A tryptophan, with its broad double ring, stands out on the helical face of a four helix bundle protein from Xanthomonadales. The site around it mixes other hydrophobic side chains with small polar ones and several charges.

Target sequence: MERSLVYAKSVVWAKSMRLAQLVLLLSRRLPRDERFGIRSQLTRAATSVPSNIAEGWVRESRREKVQFLAIAHGSLAELHTQLLLCCRIQWLDPQETEPAFALADEIGRMLTALRRKWSTSEKAGTEPDPPPPSTRLPASTDE

Starting minibinder, 87 residues long: MTDRELLERVRGADPAEAVRLLLEFIAERAERFGADEEDPELFEASAEIRAVMIIVDRRVDPELLEEDPELRELYERGRRVMRRLER

Predicted starting complex, target first:
């Protein structure tokens, strides 16, 4: 189970890095006088997603892992909103932003799944793979 | 070194070594793009550098940099790279 979750984090992290690259490319199309405004906010939000996923990866505490995944998810929501705003004010072409939105939606679903799995394990209080003897093999035929 | 390999090494490192590994990754990527702002390699590396620098800034503290002048210089190099990317 923990190996599966570590693998899932690496997949979502790789996708988030690709999203960051797409957004950095899109951000170059914004007006140059916005580089300390919305352009800066957009690029910061985009790069915060993979950063916070990576933090959750390298932290040992399950509480910290969940915390950083939640922060990553918040950064993703901020990014999504910033991209929508840029499209509404016609600084970005909706057709050119579609790949970034699709990837953001996929990452969002993955983050939701990861956060739920780690939160459930945190509430259990011990190792995330609780192998009680009764679940491995029936002890008797009393049933 | 790949991003995945970097994070696995950082996971196993003490705090000072973790920061050093992250900063060395940034320096390696920055050396590739040279001084040309239109360099395609700079643009491709920008996402990685920005993301890793956020992790560095969260981990670094003044005592760590005060105790290790070589690490402090490496950190200042990373800050200079970030200023170039923000232009």
């Amino acid at each position: 189970m923990e190996r599966s979750l570590v693998y899932a984090k690496s997949v979502v992290w790789a996708k988030s890095m690709r999203l960051a690259q797409l957004v950095l490319l899109l951000s170059r199309r914004l007006p140059r006088d916005e580089r300390f405004g919305i352009r800066s906010q957009l690029t910061r939000a985009a790069t915060s997603v993979p950063s916070n996923i990576a933090e959750g990866w390298v932290r040992e505490s399950r509480r910290e892992k969940v915390q950083f995944l939640a922060i990553a998810h918040g950064s993703l929501a901020e990014l999504h909103t910033q991209l929508l705003l840029c499209c509404r004010i016609q600084w970005l072409d909706p057709q050119e932003t579609e790949p970034a939105f699709a990837l953001a939606d996929e990452i969002g679903r993955m983050l939701t799944a990861l956060r739920r799995k780690w939160s459930t394990s945190e509430k259990a209080g011990t190792e995330p793979d609780p192998p009680p003897p009764s679940t491995r093999l029936p002890a008797s035929t009393d049933e | 070194m790949t991003d995945r390999e970097l994070l696995e090494r950082v996971r196993g490192a003490d705090p000072a070594e973790a920061v050093r590994l992250l900063l060395e990754f940034i320096a390696e990527r920055a050396e590739r793009f040279g001084a040309d702002e239109e360099d395609p390699e700079l643009f491709e590396a920008s996402a990685e550098i920005r993301a890793v620098m956020i992790i560095v800034d969260r981990r670094v503290d003044p005592e760590l940099l005060e105790e290790d002048p070589e690490l402090r210089e490496l950190y200042e190099r990373g800050r200079r790279v970030m200023r170039r990317l923000e232009r």

That tryptophan is the target's Trp57. The binder's first helix lies against it and its neighbors Trp13 and Val58, while the third helix runs across the target from Leu25 to Glu55. Every structure here, and every gain, loss or unchanged result, is a computed estimate rather than a measurement. Each round makes one mutation in the baseline, the best design so far.

Problem: What happens with isoleucine in place of Phe43, in the binder's third helix?

Solution: The mutation is predicted to stabilize the complex. Phenylalanine rests against the target's Leu25 and Arg28, whereas isoleucine meets Leu25 and Gln21. A compact, branched hydrophobe may fit here better than a flat ring, although some packing elsewhere is lost. Ile43 joins the baseline.

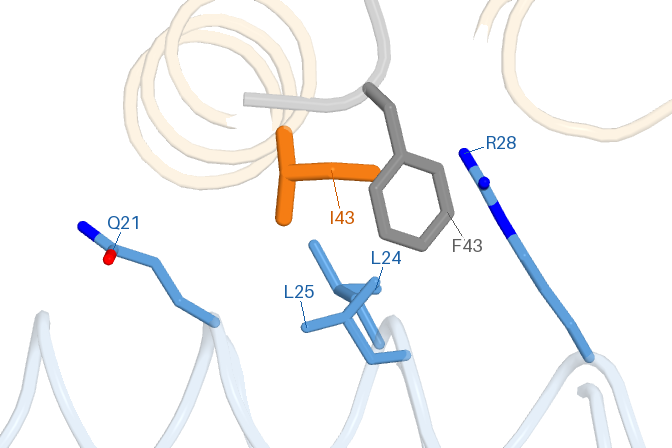
Isoleucine (orange) in place of Phe43 (gray), with the target's Gln21, Leu24, Leu25 and Arg28 in blue. The close-ups each come from a single predicted structure, whose polar contacts are dashed; some don't hold up in repeat predictions, and the text doesn't count them.

Problem: How does methionine in place of Leu7 fare in the binder's first helix?

Solution: It brings a large predicted loss. Leucine touches the target's Ala54, Trp57 and Val58, and methionine gives up Val58. Both are hydrophobic, so shape probably matters: leucine's fork may fill this patch better than a flexible, unbranched chain. Leu7 stays.

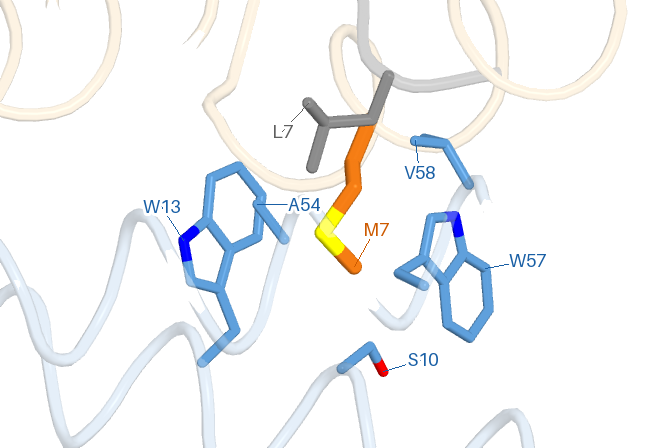
Methionine in place of Leu7, beside the target's Trp13, Ala54, Trp57 and Val58.

Problem: What does valine in place of Ala51 do in the binder's third helix?

Solution: The result is a predicted gain. Valine keeps alanine's backbone hydrogen bond with the target's Ser51 and adds packing against Met17, Thr47, Pro50 and Ser51 itself. Its extra methyl groups appear to fill space that alanine leaves empty. Val51 is carried forward with Ile43.

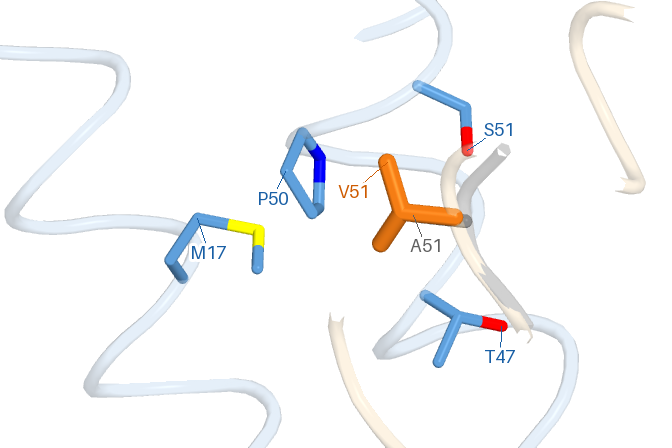
Valine in place of Ala51, among the target's Met17, Thr47, Pro50 and Ser51.

Problem: What about alanine in place of Arg50, next door on the binder?

Solution: This is predicted to destabilize the complex sharply, so Arg50 remains. Arginine lies against the target's Leu24 and Thr47, but alanine reaches only Thr47. Arginine has a long hydrocarbon stem beneath its charge, and that reach seems to be what this position uses.

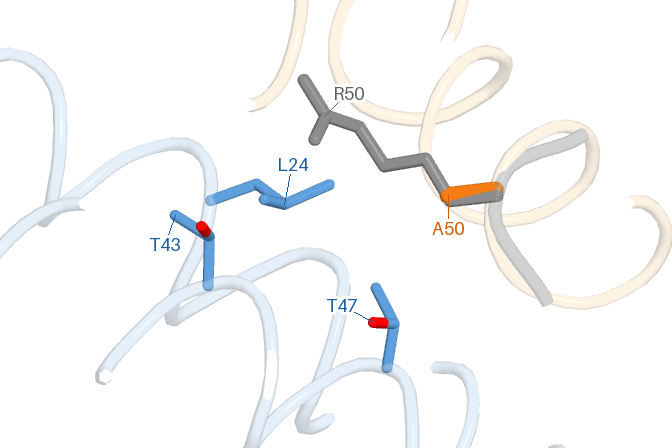
Alanine in place of Arg50, with the target's Leu24, Thr43 and Thr47.

Problem: How does the complex respond to histidine in place of Ile54, in the binder's third helix?

Solution: The predicted loss is large. Isoleucine spans the target's Thr47 and Ser51, while histidine holds only Ser51. A flat, polar ring is probably a poor substitute for a branched hydrocarbon here. Farther away, the binder's Glu38 loses its salt bridge to the target's Arg28. The baseline keeps Ile54.

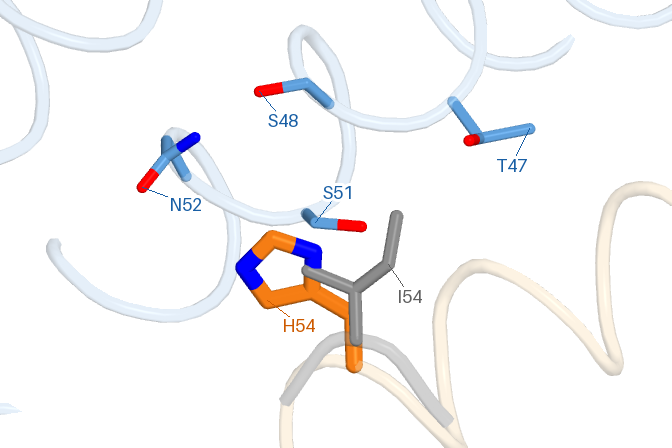
Histidine in place of Ile54, facing the target's Thr47, Ser48, Ser51 and Asn52.

Problem: What follows from lysine in place of Glu48, a charge reversal on the same binder helix?

Solution: A large predicted loss follows, and Glu48 is retained. Both side chains touch the target's Met17, so the local contact does not explain it. The effect may be indirect, since the binder's Ile43 leaves the target's Leu24, and the binder's Glu44 parts from the target's Gln21 and Leu25.

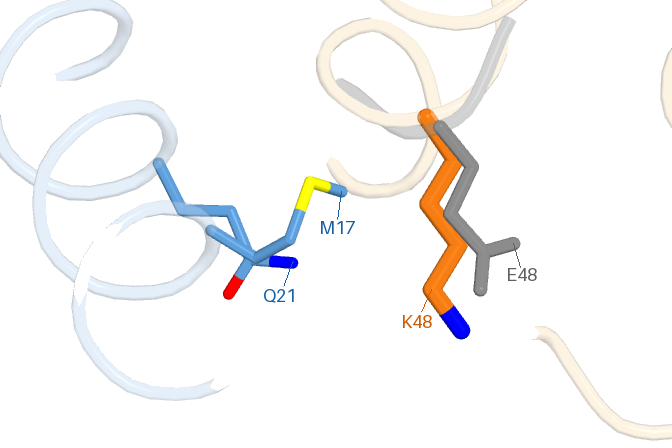
Lysine in place of Glu48, near the target's Met17 and Gln21.

Problem: What is the effect of histidine in place of Ile55, farther along the binder's third helix?

Solution: It is predicted to destabilize the complex greatly. Isoleucine only grazes the target's Ser51, Ala54 and Glu55, yet with histidine the binder cannot be placed reliably. There may be too little room for a polar ring, though there are no dependable new contacts to confirm this. Ile55 stays.

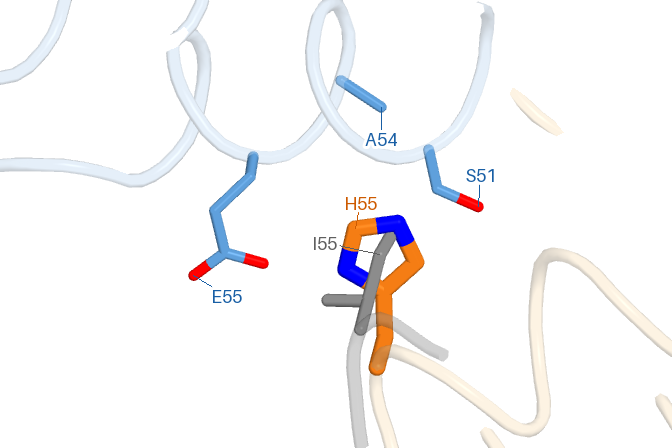
Histidine in place of Ile55, alongside the target's Ser51, Ala54 and Glu55.

Problem: How does valine in place of the binder's Ile54 compare?

Solution: This round gives a predicted loss, milder than with histidine at this position. Valine keeps the target's Ser51 but drops Thr47. It shares isoleucine's branching and is one carbon smaller, which suggests that reach matters as well as chemistry. The baseline is unchanged.

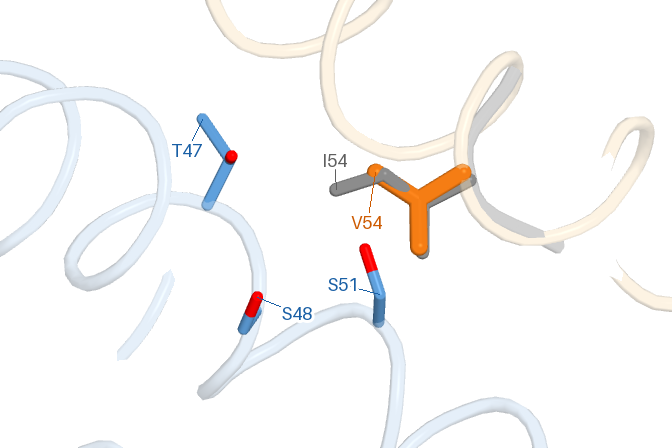
Valine in place of Ile54, with the target's Thr47, Ser48 and Ser51.

Problem: What happens with alanine in place of Ile43, earlier in that binder helix?

Solution: Alanine is predicted to destabilize the complex. In the current baseline, isoleucine covers the target's Leu24, Leu25 and Arg28, while alanine touches Leu25 alone. A lone methyl group probably leaves too much of this hydrophobic patch uncovered. Ile43 is kept.

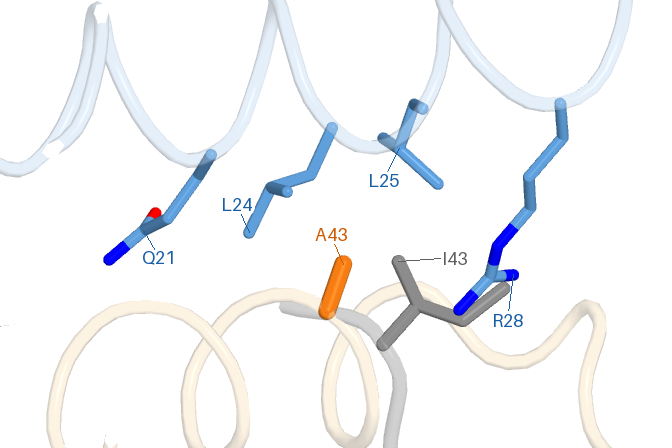
Alanine in place of Ile43, opposite the target's Gln21, Leu24, Leu25 and Arg28.

Problem: What does valine in place of the binder's Arg50 do?

Solution: It produces a large predicted loss. Arginine's packing against the target's Leu24 and Thr47 gives way to an uncertain arrangement of the chains. Together with the alanine result, this suggests that a short hydrophobe cannot replace arginine's length, though its charge could also contribute. Arg50 remains.

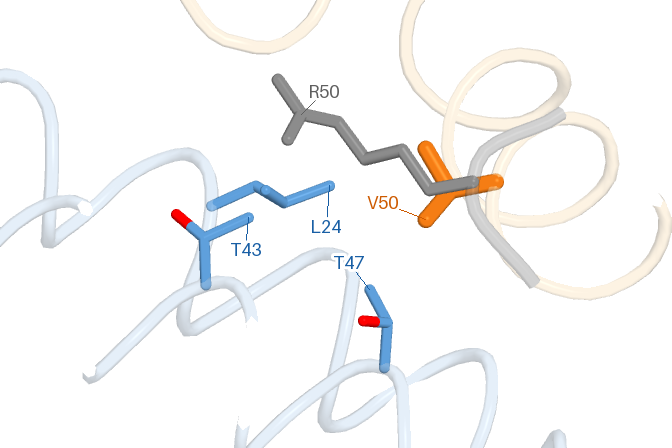
Valine in place of Arg50, near the target's Leu24, Thr43 and Thr47.

Problem: How does the binder fare with valine in place of Ile43?

Solution: The outcome is a predicted loss. Valine meets the target's Gln21 and Leu25 but lets go of Leu24 and Arg28. Phenylalanine, alanine and valine all trail isoleucine, so the patch seems to favor a hydrophobe larger than valine but less bulky than an aromatic ring. Isoleucine keeps its place.

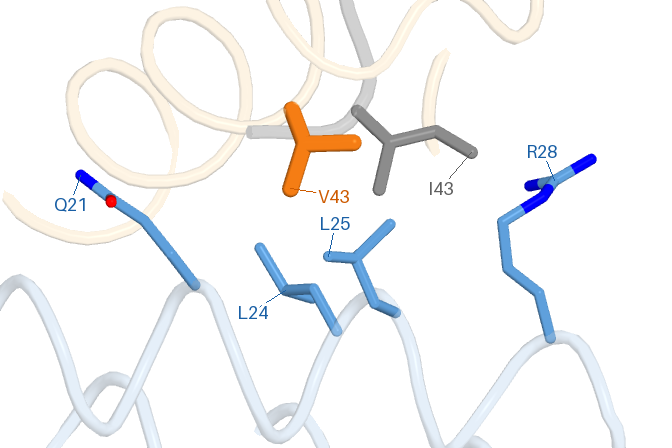
Valine in place of Ile43, beside the target's Gln21, Leu24, Leu25 and Arg28.

Problem: What about glutamine in place of Arg58, late in the binder's third helix?

Solution: The mutation is predicted to destabilize the complex severely. Arginine hydrogen bonds to the target's Asn52, lies against Glu55 and Phe68, and forms a salt bridge with Glu55. The glutamine variant has no trustworthy modelled position on the target. Being shorter and neutral, glutamine cannot make the salt bridge and probably struggles to span the other partners. Arg58 stays.

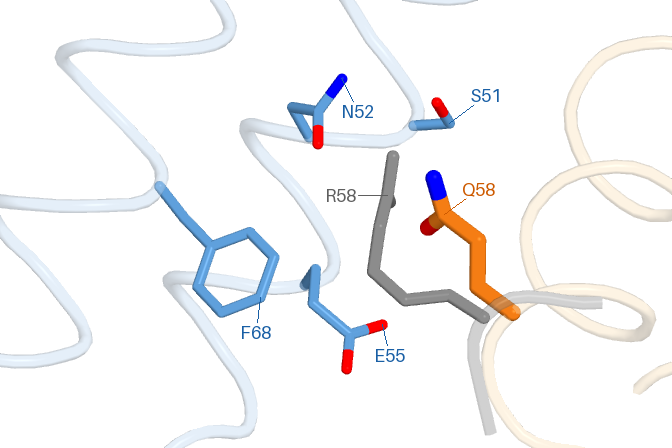
Glutamine in place of Arg58, with the target's Ser51, Asn52, Glu55 and Phe68.

Problem: What is the effect of phenylalanine in place of the binder's Glu48?

Solution: Predicted stability is essentially unchanged. The ring keeps glutamate's contact with the target's Met17 and also reaches Trp13, but the binder's Asp3 loses its own contact with that tryptophan. These shifts may cancel out. Despite the lysine result, a negative charge appears unnecessary here. With no clear gain, Glu48 remains.

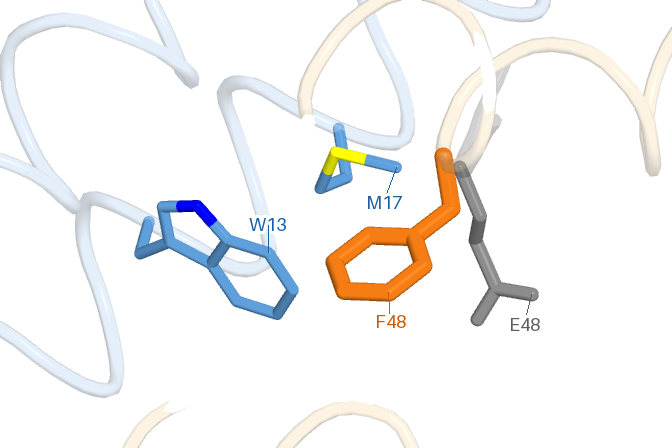
Phenylalanine in place of Glu48, next to the target's Trp13 and Met17.

Problem: What follows from proline in place of Arg59, in the binder's third helix?

Solution: There is a large predicted loss. The binder's arginine forms a salt bridge with the target's Glu55, despite sitting near the like charge of the target's own Arg59. With proline, no reliable complex emerges. Proline removes the charge and lacks the backbone amide hydrogen that helices use, and either could be responsible. The arginine is retained.

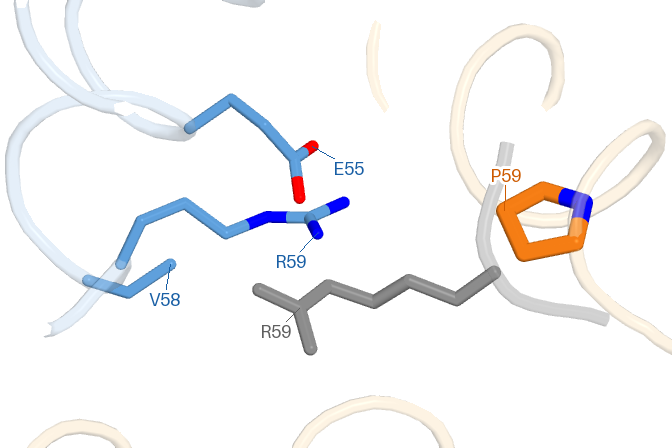
Proline in place of the binder's Arg59, overlaid on the earlier design's pose, with the target's Glu55, Val58 and Arg59.

Problem: How does the complex respond to tryptophan in place of the binder's Ile54?

Solution: Tryptophan is predicted to destabilize it heavily. Isoleucine sits against the target's Thr47 and Ser51, whereas the variant's placement is too uncertain to interpret. The double ring is plausibly too bulky to lie between the helices. Since histidine and valine also lose, the position seems to need a close match in shape, and Ile54 stays.

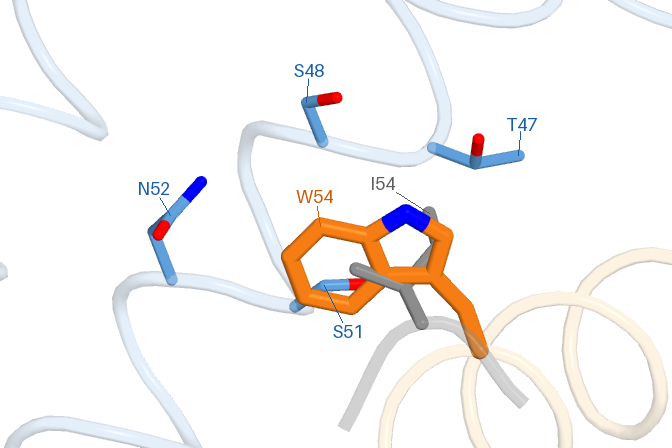
Tryptophan in place of Ile54, facing the target's Thr47, Ser48, Ser51 and Asn52.

Problem: What does glycine in place of Ala47 do within the binder's third helix?

Solution: It causes a large predicted loss. Alanine only brushes the target's Met17, Gln21 and Leu24, and glycine still brushes Met17 and Leu24. So small a difference hardly explains the result. Glycine's flexibility may loosen the helix that carries much of the interface. Ala47 is kept.

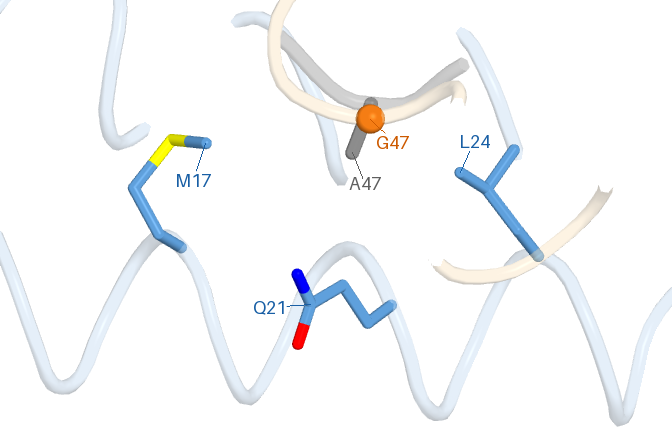
Glycine in place of Ala47, near the target's Met17, Gln21 and Leu24.

Problem: What happens with tyrosine in place of Arg4, in the binder's first helix?

Solution: The predicted effect is about neutral. Both residues lean on the target's Trp57, and tyrosine also touches Val6. The binder's Glu8 gains a hydrogen bond to that tryptophan too, but the added contacts bring no clear benefit, perhaps because they lie at the rim of the interface. Arg4 remains.

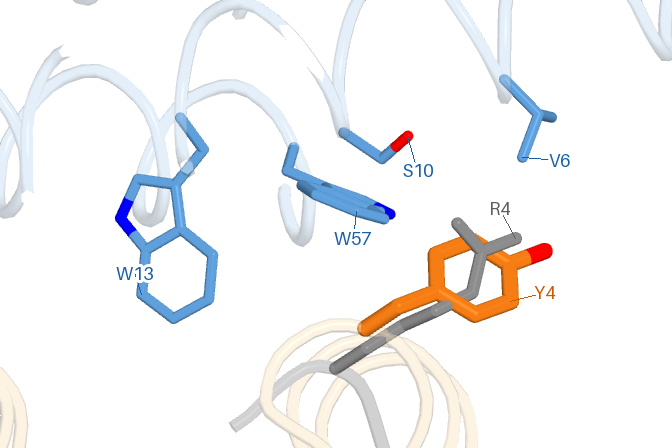
Tyrosine in place of Arg4, with the target's Val6, Ser10, Trp13 and Trp57.

Problem: How does leucine in place of Asp3 fare on the same binder helix?

Solution: It is predicted to stabilize the complex. Aspartate touches the target's Trp13, while leucine covers both Trp13 and Met17. An aromatic ring and a methionine likely welcome a hydrocarbon more than a carboxylate, which prefers water. The binder's Ile54 also picks up the target's Arg44 and Ser48, although its Ile43 and Glu44 shed some contacts. Leu3 joins the baseline.

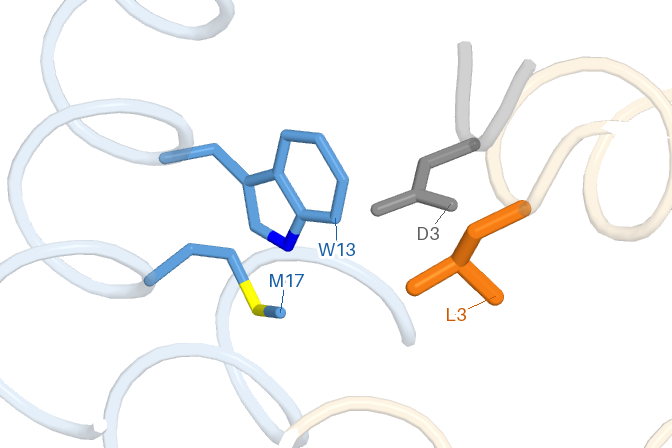
Leucine in place of Asp3, beside the target's Trp13 and Met17.

The best design overall combines leucine in place of Asp3, isoleucine in place of Phe43 and valine in place of Ala51. It shows a large predicted gain over the start, and its interface is modelled with confidence.

Final sequence: MTLRELLERVRGADPAEAVRLLLEFIAERAERFGADEEDPELIEASAEIRVVMIIVDRRVDPELLEEDPELRELYERGRRVMRRLER

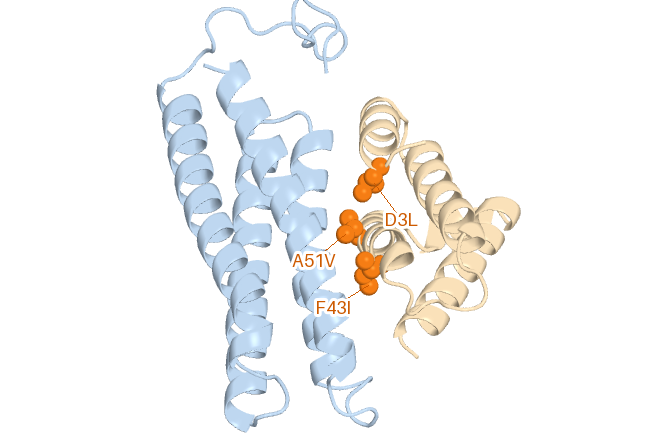
The final complex, with the target in pale blue, the binder in pale orange and the side chains that differ from the start as orange spheres.

For this target, the predictions favor well-fitted aliphatic side chains along two binder helices. On the first, Leu3 covers the target's Trp13 and Met17, and Leu7 meets its Ala54, Trp57 and Val58. On the third, Ile43 suits the target's Leu24 and Leu25, while Val51 and Ile54 pack around its Thr47 and Ser51. The binder's Ala47 and Ile55 are worth keeping despite their light contact.

The predictions also favor arginine at binder position 50, for its apparent reach to the target's Leu24, and at 58 and 59, paired with the target's Glu55. Binder positions 4 and 48 accept an aromatic ring without clear benefit. The changes to avoid in the binder are shorter side chains at 43, 50, 54 or 58, rings at 43, 54 or 55, methionine at 7, lysine at 48, and the helix-disrupting glycine at 47 or proline at 59.